# Refining a minibinder against an archaeal DNA-binding protein

The binder covered a mostly helical surface of its target, a DNA-binding protein from Archaea. At one end of this surface, near the start of the target chain, a phenylalanine and neighboring leucines formed a hydrophobic patch bordered by lysines. The middle offered an asparagine, a histidine and a serine beside an isoleucine, and the far end mixed tyrosines with charged side chains.

Target sequence: MKELNFLKKLKRKRVIDLVESSEEMKLSYLTKAENCLKSAKILFQSQLYENSTSEAYYCMYNSLLSLLFKIGIKSENHSASIILFGRLFEDKELLKILSWVKEERVDKQYYVETQQIVKVTKESCDEMIIKAEDFLLKMKLIISELNNEKISSARKDFNELVG

Starting binder, a helical minibinder of 77 residues: QEEFSEEEQEDLEFLELIISFFHDAKENGEDLGEIARDIREVLKYFDSDVLELARQFFADQGFEELADLAQEVLDSR

The predicted pose of the binder on its target:
């Protein structure tokens, strides 16, 4: 696979970088992820489907940040984090979920001449919550299986990607 | 930018980074074929709806080469 100089440019801009691995930040972001999932379920019950969908997305994204902080990778942009996950972990199913989730939360203000806005539905929101819960459980497993050797390997892989 | 959600602002920031890297490559005389290949690979991580927004944003900003790259990725799906 060809090296991506784009990631090197991101590092030069300090959008992504190696930092000290942090158990504290890992725990903080897992807690945020769990709270987002709770919020999504409460908002769903209140028929606030757009807000619910957003919280379900942040459940998944915060769990991704938790993984990155456990490894010791800082990222200040959602798309950069998703690209790093795809390159470092080769988990196509979780990557596909992340990409699908991002699509569902995209603001429809960019619409065609019809001026009709496609709204989040109850059904798409329910599916989002189910996927977020499954994603969080799988991410918790990946995080729990990280040991010092796997962390060092992931950090080495990061350096090869941006290097 | 107070009109955009936090999610939209994150997306726009990333698209602006792509524009900046492409523009800098042109200004510095870098191999545009190489930067275009890198950008194409990055765009493949976007789902189709986000990629449609990216294509329109690139065109609106006057970067037809980037809009064409986004369209190429869309067409390959």
């Amino acid at each position: 696979m060809k090296e991506l100089n784009f990631l090197k440019k991101l590092k030069r801009k300090r959008v992504i970088d190696l930092v000290e691995s942090s158990e504290e930040m890992k725990l903080s972001y897992l807690t945020k992820a769990e709270n987002c999932l709770k919020s999504a379920k409460i908002l769903f019950q209140s028929q606030l489907y757009e807000n619910s969908t957003s919280e379900a997305y942040y459940c998944m994204y915060n769990s991704l940040l938790s993984l990155l902080f456990k490894i010791g990778i800082k990222s200040e942009n959602h798309s950069a984090s998703i690209i790093l996950f795809g390159r470092l972990f080769e988990d196509k199913e979780l990557l596909k979920i992340l990409s699908w989730v991002k699509e569902e939360r995209v603001d429809k203000q960019y619409y065609v001449e019809t001026q009709q806005i496609v709204k989040v539905t109850k059904e798409s929101c329910d599916e989002m919550i189910i996927k977020a819960e499954d994603f969080l459980l799988k991410m918790k497993l990946i995080i729990s299986e990280l040991n010092n050797e796997k962390i060092s390997s992931a950090r080495k892989d990061f350096n090869e990607l941006v290097g | 930018q107070e009109e955009f959600s936090e999610e939209e602002q994150e997306d726009l920031e990333f698209l602006e980074l792509i524009i900046s890297f492409f523009h800098d490559a042109k200004e510095n005389g870098e191999d545009l074929g190489e930067i275009a290949r890198d950008i194409r690979e990055v765009l493949k991580y976007f789902d189709s709806d986000v990629l449609e927004l990216a294509r329109q944003f690139f065109a609106d900003q006057g970067f037809e080469e980037l809009a064409d790259l986004a369209q190429e990725v869309l067409d390959s799906r």

In the starting complex, the binder's first helix laid F14, I18 and F21 against target F6, while binder E10 hydrogen-bonded to target N77 and H78. The second helix placed Y45 on target I83 and L95, and the third reached toward target K108 and Y110.

All structures, and all judgments of whether binding rose, fell or held, were computed rather than measured. Each round introduced mutations into the current lead, the best binder up to that point.

Round 1. E7M+F46L was computed to be favorable and became the current lead. In the first helix, E7 had hydrogen-bonded to target S54 and rested against target Y58 and R105. Methionine gave up that bond and lay against target Y57, H78 and R105, whose rings and long side chains can accommodate a flexible nonpolar partner. Loop position 46 only grazed target S79 before and after. Contacts also rearranged farther along the helix, with binder L17 reaching target F6 and L10, so the gain had no single evident source.

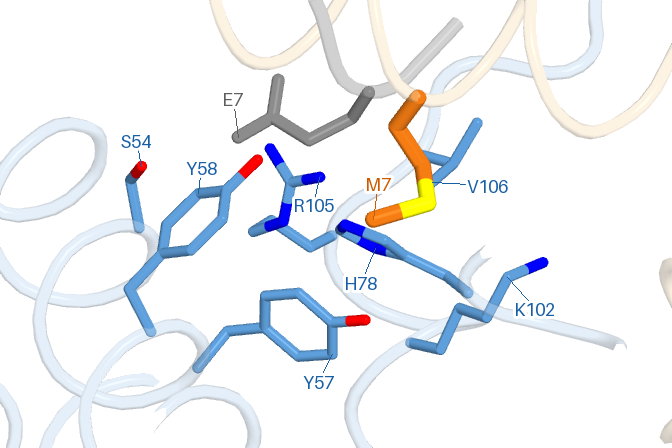
E7M among target S54, Y57, Y58, H78 and R105, with the old side chain gray, the new one orange and target residues blue. Dashes in these pictures mark polar contacts in a single prediction; some don't hold up in repeat predictions, and the text doesn't count them.

Round 2. F4L+Y45F ranked worse and was set aside. Binder position 4 made no lasting contact in either form. Y45 had lain against target I83, G86, R87 and L95, and phenylalanine kept all but G86. The tyrosine hydroxyl may have helped fill this site, although its removal was not tested alone.

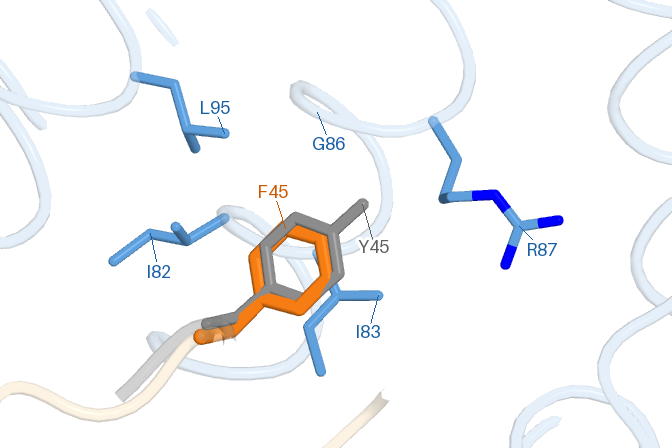
Y45F beside target I83, G86, R87 and L95.

Round 3. F21N+L53D gave a large predicted loss. Binder F21 had covered target N5, F6 and K9, and L53 in the third helix had leaned on target Y111. The variant could not be placed reliably on the target, plausibly because small polar residues had replaced hydrophobic ones at both ends of the interface.

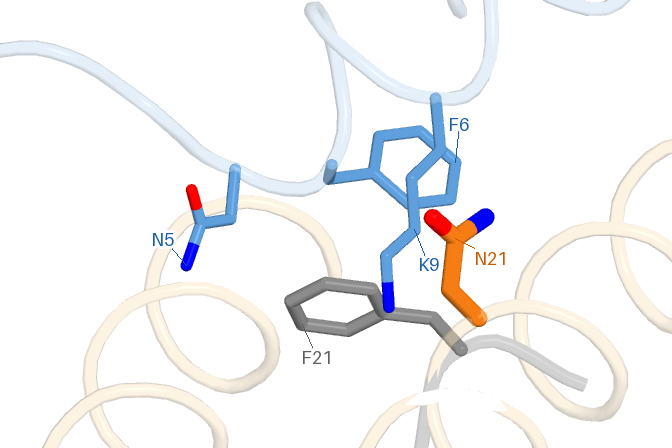
F21N with target N5, F6 and K9.

Round 4. F14L+Y45H ranked far worse, leaving no dependable model of the complex. Binder F14 had spanned target F6, N77, S79 and I83, linking the hydrophobic patch to the middle of the site. Leucine lacks that broad ring, and histidine is smaller and more polar than tyrosine, so both mutations may have loosened the packing around target I83.

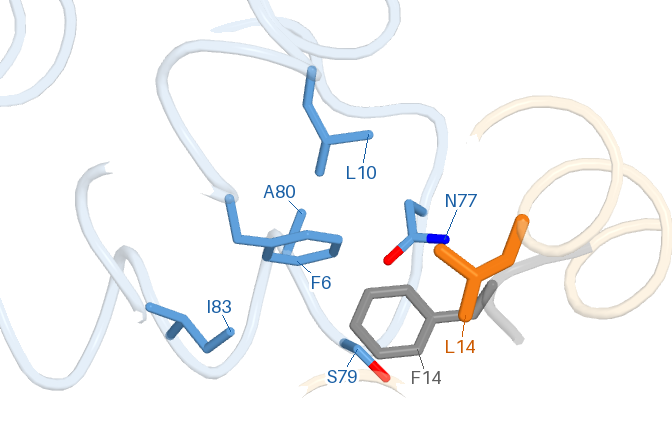
F14L amid target F6, N77, S79 and I83.

Round 5. D11W+D24E was computed to be unfavorable. Binder D11 had formed a salt bridge with target K102, which tryptophan merely brushed, whereas E24 preserved the bridge that D24 had made to target K9. The binder also shifted, and its L17 lost touch with target K13. Exchanging a charge pair for a bulky ring seemed the likelier cause.

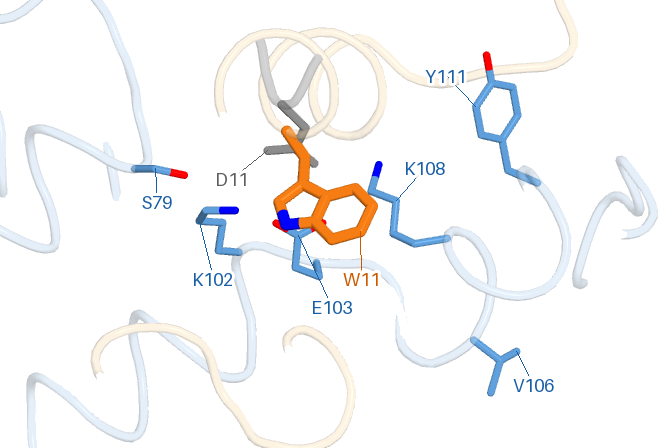
D11W near target S79, K102, K108 and Y111.

Round 6. D24G+Y45N+D60G brought a large predicted loss, and the binder's placement became uncertain. The mutations removed the carboxylate paired with target K9 and the ring resting on target I83 and L95, while binder D60 had held no stable contact. Glycine also tends to destabilize helices, so the fold itself may have suffered.

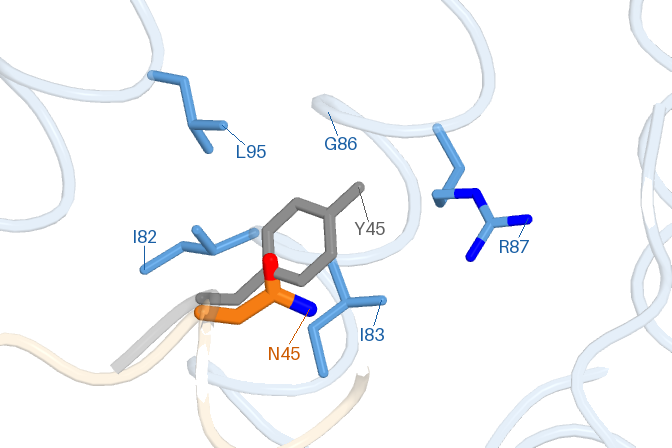
Y45N, overlaid on the earlier design's pose, with target I83, G86, R87 and L95.

Round 7. M7I+L12E ranked about level with the current lead, which was retained. Isoleucine lost the methionine's contacts with target Y57, H78 and R105, and position 12 lost a marginal approach to target Y110. The absence of a penalty suggested that the packing of binder M7 was not essential.

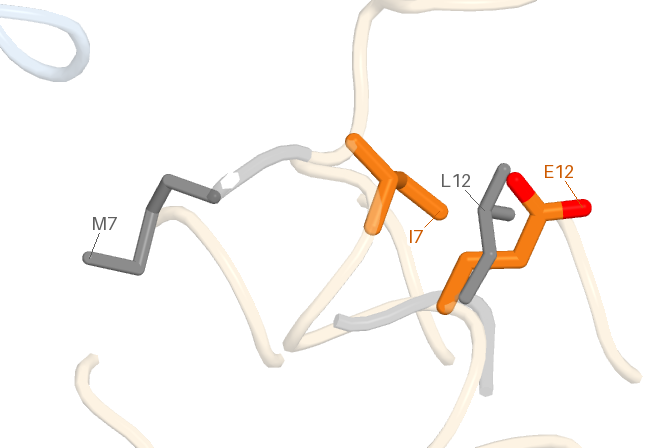
M7I+L12E, with the old binder overlaid on the new pose and no target residue near enough to draw.

Round 8. D11Y+F14T was computed to be strongly unfavorable. No trustworthy bound arrangement emerged once the salt bridge to target K102 and the ring between target F6 and I83 were both removed. Threonine is small, polar and poorly suited to helices, but each position had already figured in a loss, and either could have been responsible.

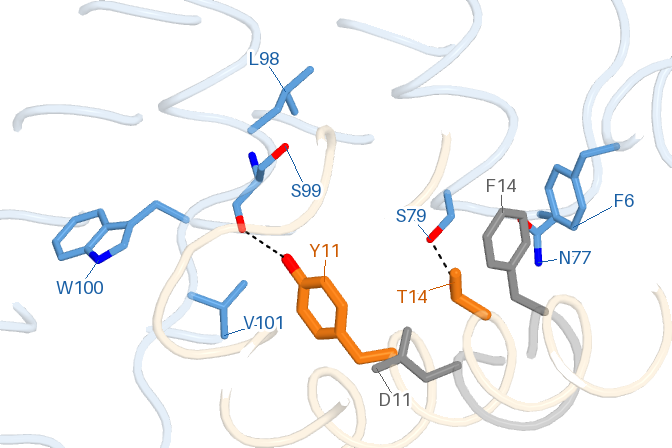
D11Y+F14T with target F6, N77, S79 and S99.

Round 9. L17A+D38N ranked far worse, with no convincing fit to the target. Binder L17 had reached target F6, L10 and K13, a span that alanine is probably too short to cover. Binder D38 had touched target L4 and hydrogen-bonded to target N5, including its backbone. Asparagine has a similar shape but is a weaker acceptor, which may have added to the loss.

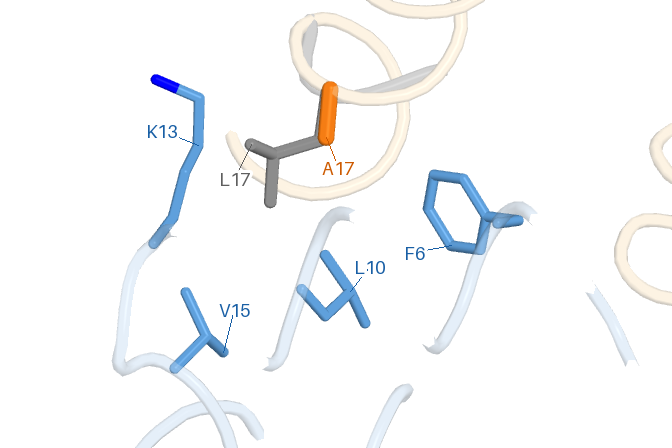
L17A, overlaid on the earlier design's pose, with target F6, L10, K13 and V15.

Round 10. E10D+L53F produced a predicted gain, and both mutations were carried forward. Aspartate kept the glutamate's hydrogen bonds to target N77 and H78 and added further bonding and packing with N77, suggesting that the shorter side chain fitted this junction of loop and helix more closely. Binder F53 met target Y111, as leucine had, but now with an aromatic ring. The two contributions were not separated.

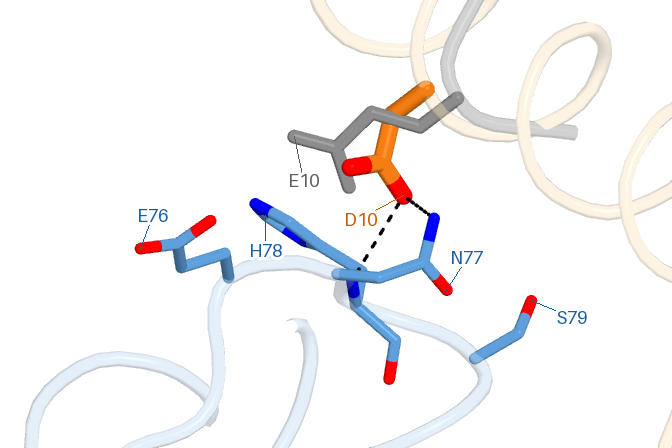
E10D beside target E76, N77, H78 and S79.

Round 11. For S20Q+D38Y, the predicted loss was large, and the model did not settle on a reliable complex. Binder S20 had hydrogen-bonded to target K9, and binder D38 to target N5. A tyrosine would struggle to reproduce the close approach of a small carboxylate to the target backbone. This reading agreed with round 9, although neither round changed position 38 alone.

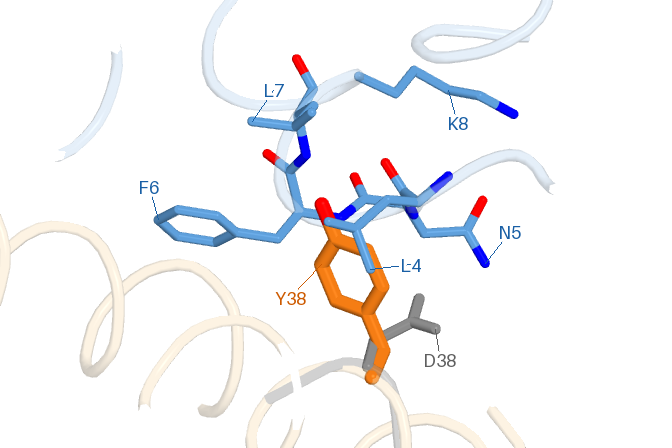
D38Y, overlaid on the earlier design's pose, with target L4, N5 and F6.

Round 12. S20E+D47G ranked better and became the current lead. Where serine had offered a hydrogen bond to target K9, glutamate formed salt bridges with both K9 and K13, complementing the positive rim of the hydrophobic patch. Glycine surrendered the loop's bridges to target K102 and K108, but neighboring binder S48 gained a backbone hydrogen bond to target E103. The new charge pairs, a more adaptable loop, or both could explain the gain.

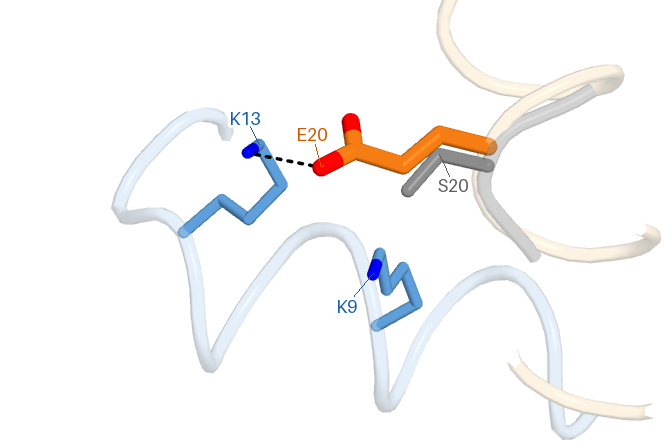
S20E with target K9 and K13.

Round 13. E8D+I18V was computed to be roughly neutral and was not adopted. Binder position 8 traded contact with target Y110 for a salt bridge to target R105 and a hydrogen bond to target Y111. Valine, like isoleucine, touched target F6. Added polar contacts need not improve a design, since their partners must first give up interactions with water.

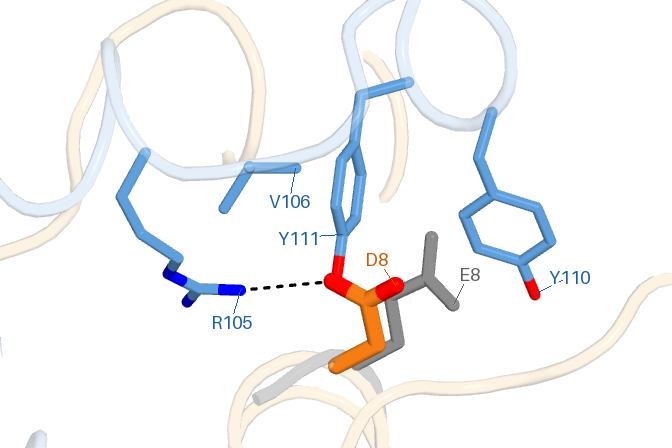
E8D near target R105, Y110 and Y111.

Round 14. F4K+M7L+L17M left the ranking essentially unchanged, and the current lead stood. Lysine only skimmed target R105 and Y110, where phenylalanine had rested on the latter. Leucine kept most of the contacts at binder position 7, while M17 retained target F6, L10 and K13 and added V15. Both helix positions apparently accepted nonpolar substitutes of similar size.

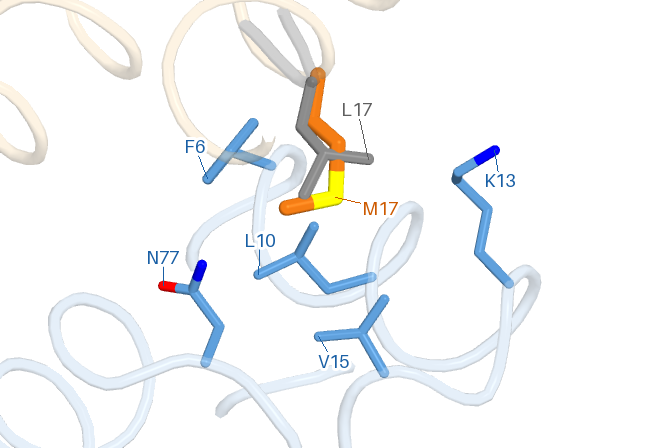
L17M among target F6, L10, K13 and V15.

Round 15. F4W+D10I+F21P was computed to be highly unfavorable, and no credible docking remained. Isoleucine could not supply the side-chain hydrogen bonds of binder D10 at target N77 and H78. Proline removed the ring covering target F6 and probably distorted the first helix. These changes obscured any effect of tryptophan at position 4, formerly against target Y110.

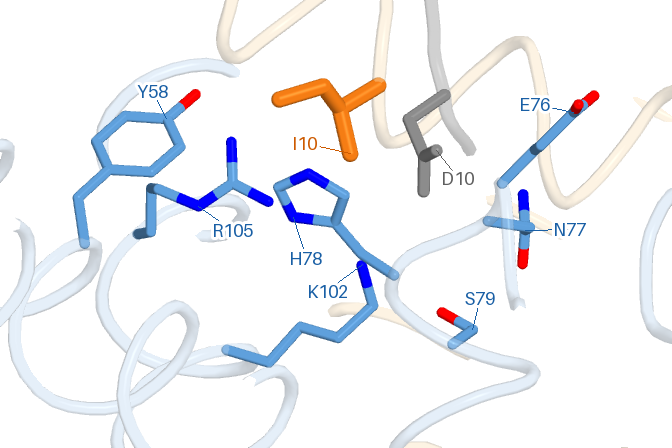
D10I with target E76, N77, H78 and S79.

Round 16. L17Y+L46E+V50S yielded a predicted gain and was carried forward. Tyrosine kept the leucine's contacts and extended to target V15, although methionine had done so in round 14 without a net benefit. Binder E46 turned a faint contact with target S79 into a hydrogen bond and formed a salt bridge with target K102. The backbone of binder S50 bonded to target E103, where valine had only grazed target Y111. Better polar pairing around the binder's loop was a plausible contributor.

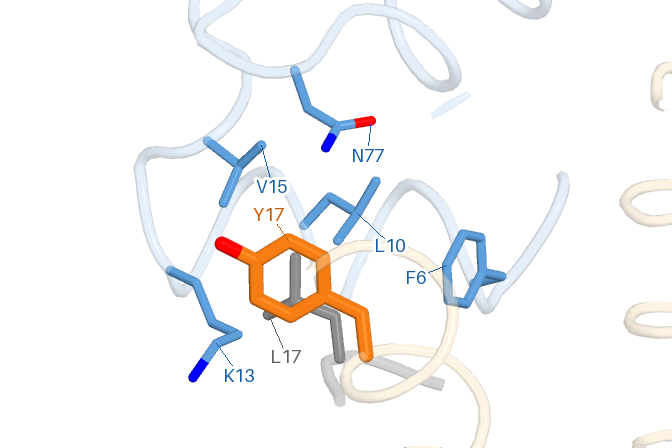
L17Y among target F6, L10, K13 and V15.

Round 17. D10A+F21V ranked worse. Alanine preserved the binder's backbone bond to target N77 but lost the other hydrogen bonds to N77 and H78. Valine still touched target F6 and K9, though no longer N5. Nearby, binder Y17 slipped off target F6 and K13, and binder E30 replaced D24 in bridging to target K9. The smaller side chains seemed to support the complex less well.

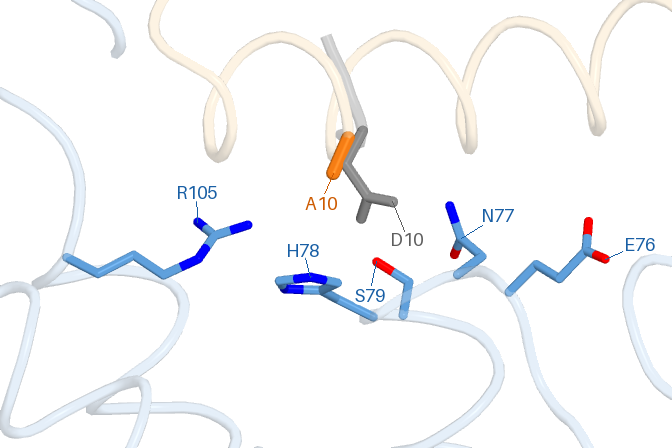
D10A beside target N77, H78 and S79.

Round 18. E8Q+I18L made no appreciable predicted difference and was not kept. Glutamine stayed against target Y110 and added a hydrogen bond to the backbone of target D107, while leucine maintained contact with target F6. As in round 13, these binder positions tolerated conservative changes.

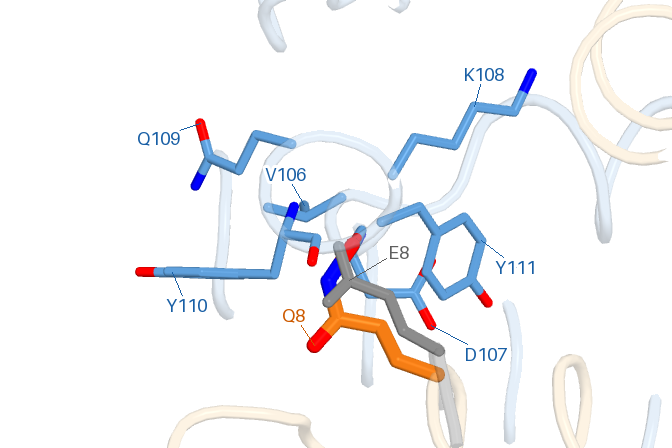
E8Q near target D107, Y110 and Y111.

Round 19. F14Q+F21D+S50H resulted in a predicted loss. Glutamine retained target F6 but lost N77, S79 and I83. Aspartate exchanged aromatic packing for a salt bridge to target K9, and position 50 lost its backbone bond to target E103. The new charge pair apparently could not compensate, although the binder kept a defined placement despite losing both rings.

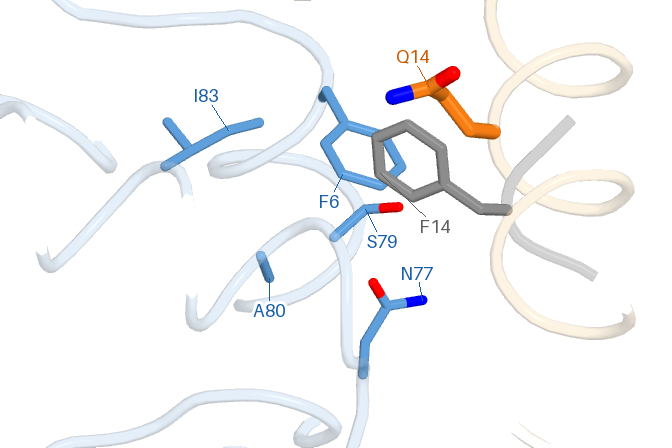
F14Q with target F6, N77, S79 and I83.

The best design was the lead established in round 16. It ranked far better than the starting binder, and its interface was predicted with confidence. Relative to the start, it carried E7M+E10D+L17Y+S20E+F46E+D47G+V50S+L53F.

Final binder: QEEFSEMEQDDLEFLEYIIEFFHDAKENGEDLGEIARDIREVLKYEGSDSLEFARQFFADQGFEELADLAQEVLDSR

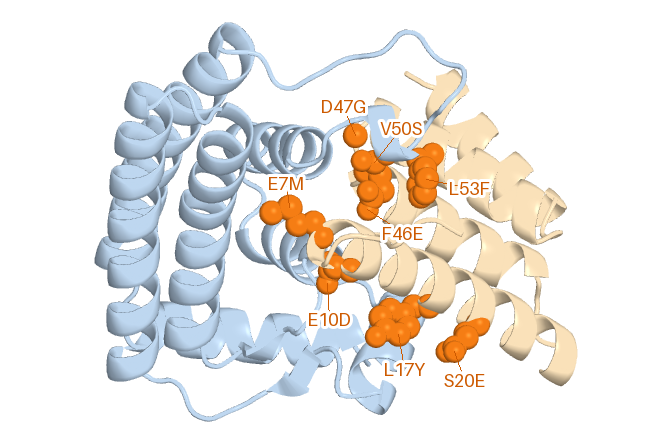
The whole final complex, with the target pale blue, the binder pale orange and side chains that differ from the start as orange spheres.

Taken together, the predictions favored a binder with a broad aromatic center: F14, Y17 and F21 around target F6, and Y45 against target I83 and L95. Short carboxylates suited the places where the target backbone was accessible, with binder D10 at target N77 and H78 and binder D38 at target N5. Further acidic residues matched the lysines, with binder E20 and D24 at the rim formed by target K9 and K13, and binder D11 and E46 at target K102. The favored design also had G47 and S50 in the stretch whose backbone met target E103, and F53 against target Y111. Because mutations were always made in groups, these individual preferences remained inferences.

The predictions allowed latitude at binder positions 7 and 18, where several nonpolar residues served, and at position 8, where related polar ones did. They disfavored combinations that shrank the central hydrophobic side chains or exchanged them for small polar ones, removed the carboxylates at positions 10, 11 or 38, or put glycine or proline into the contacting face of the first helix.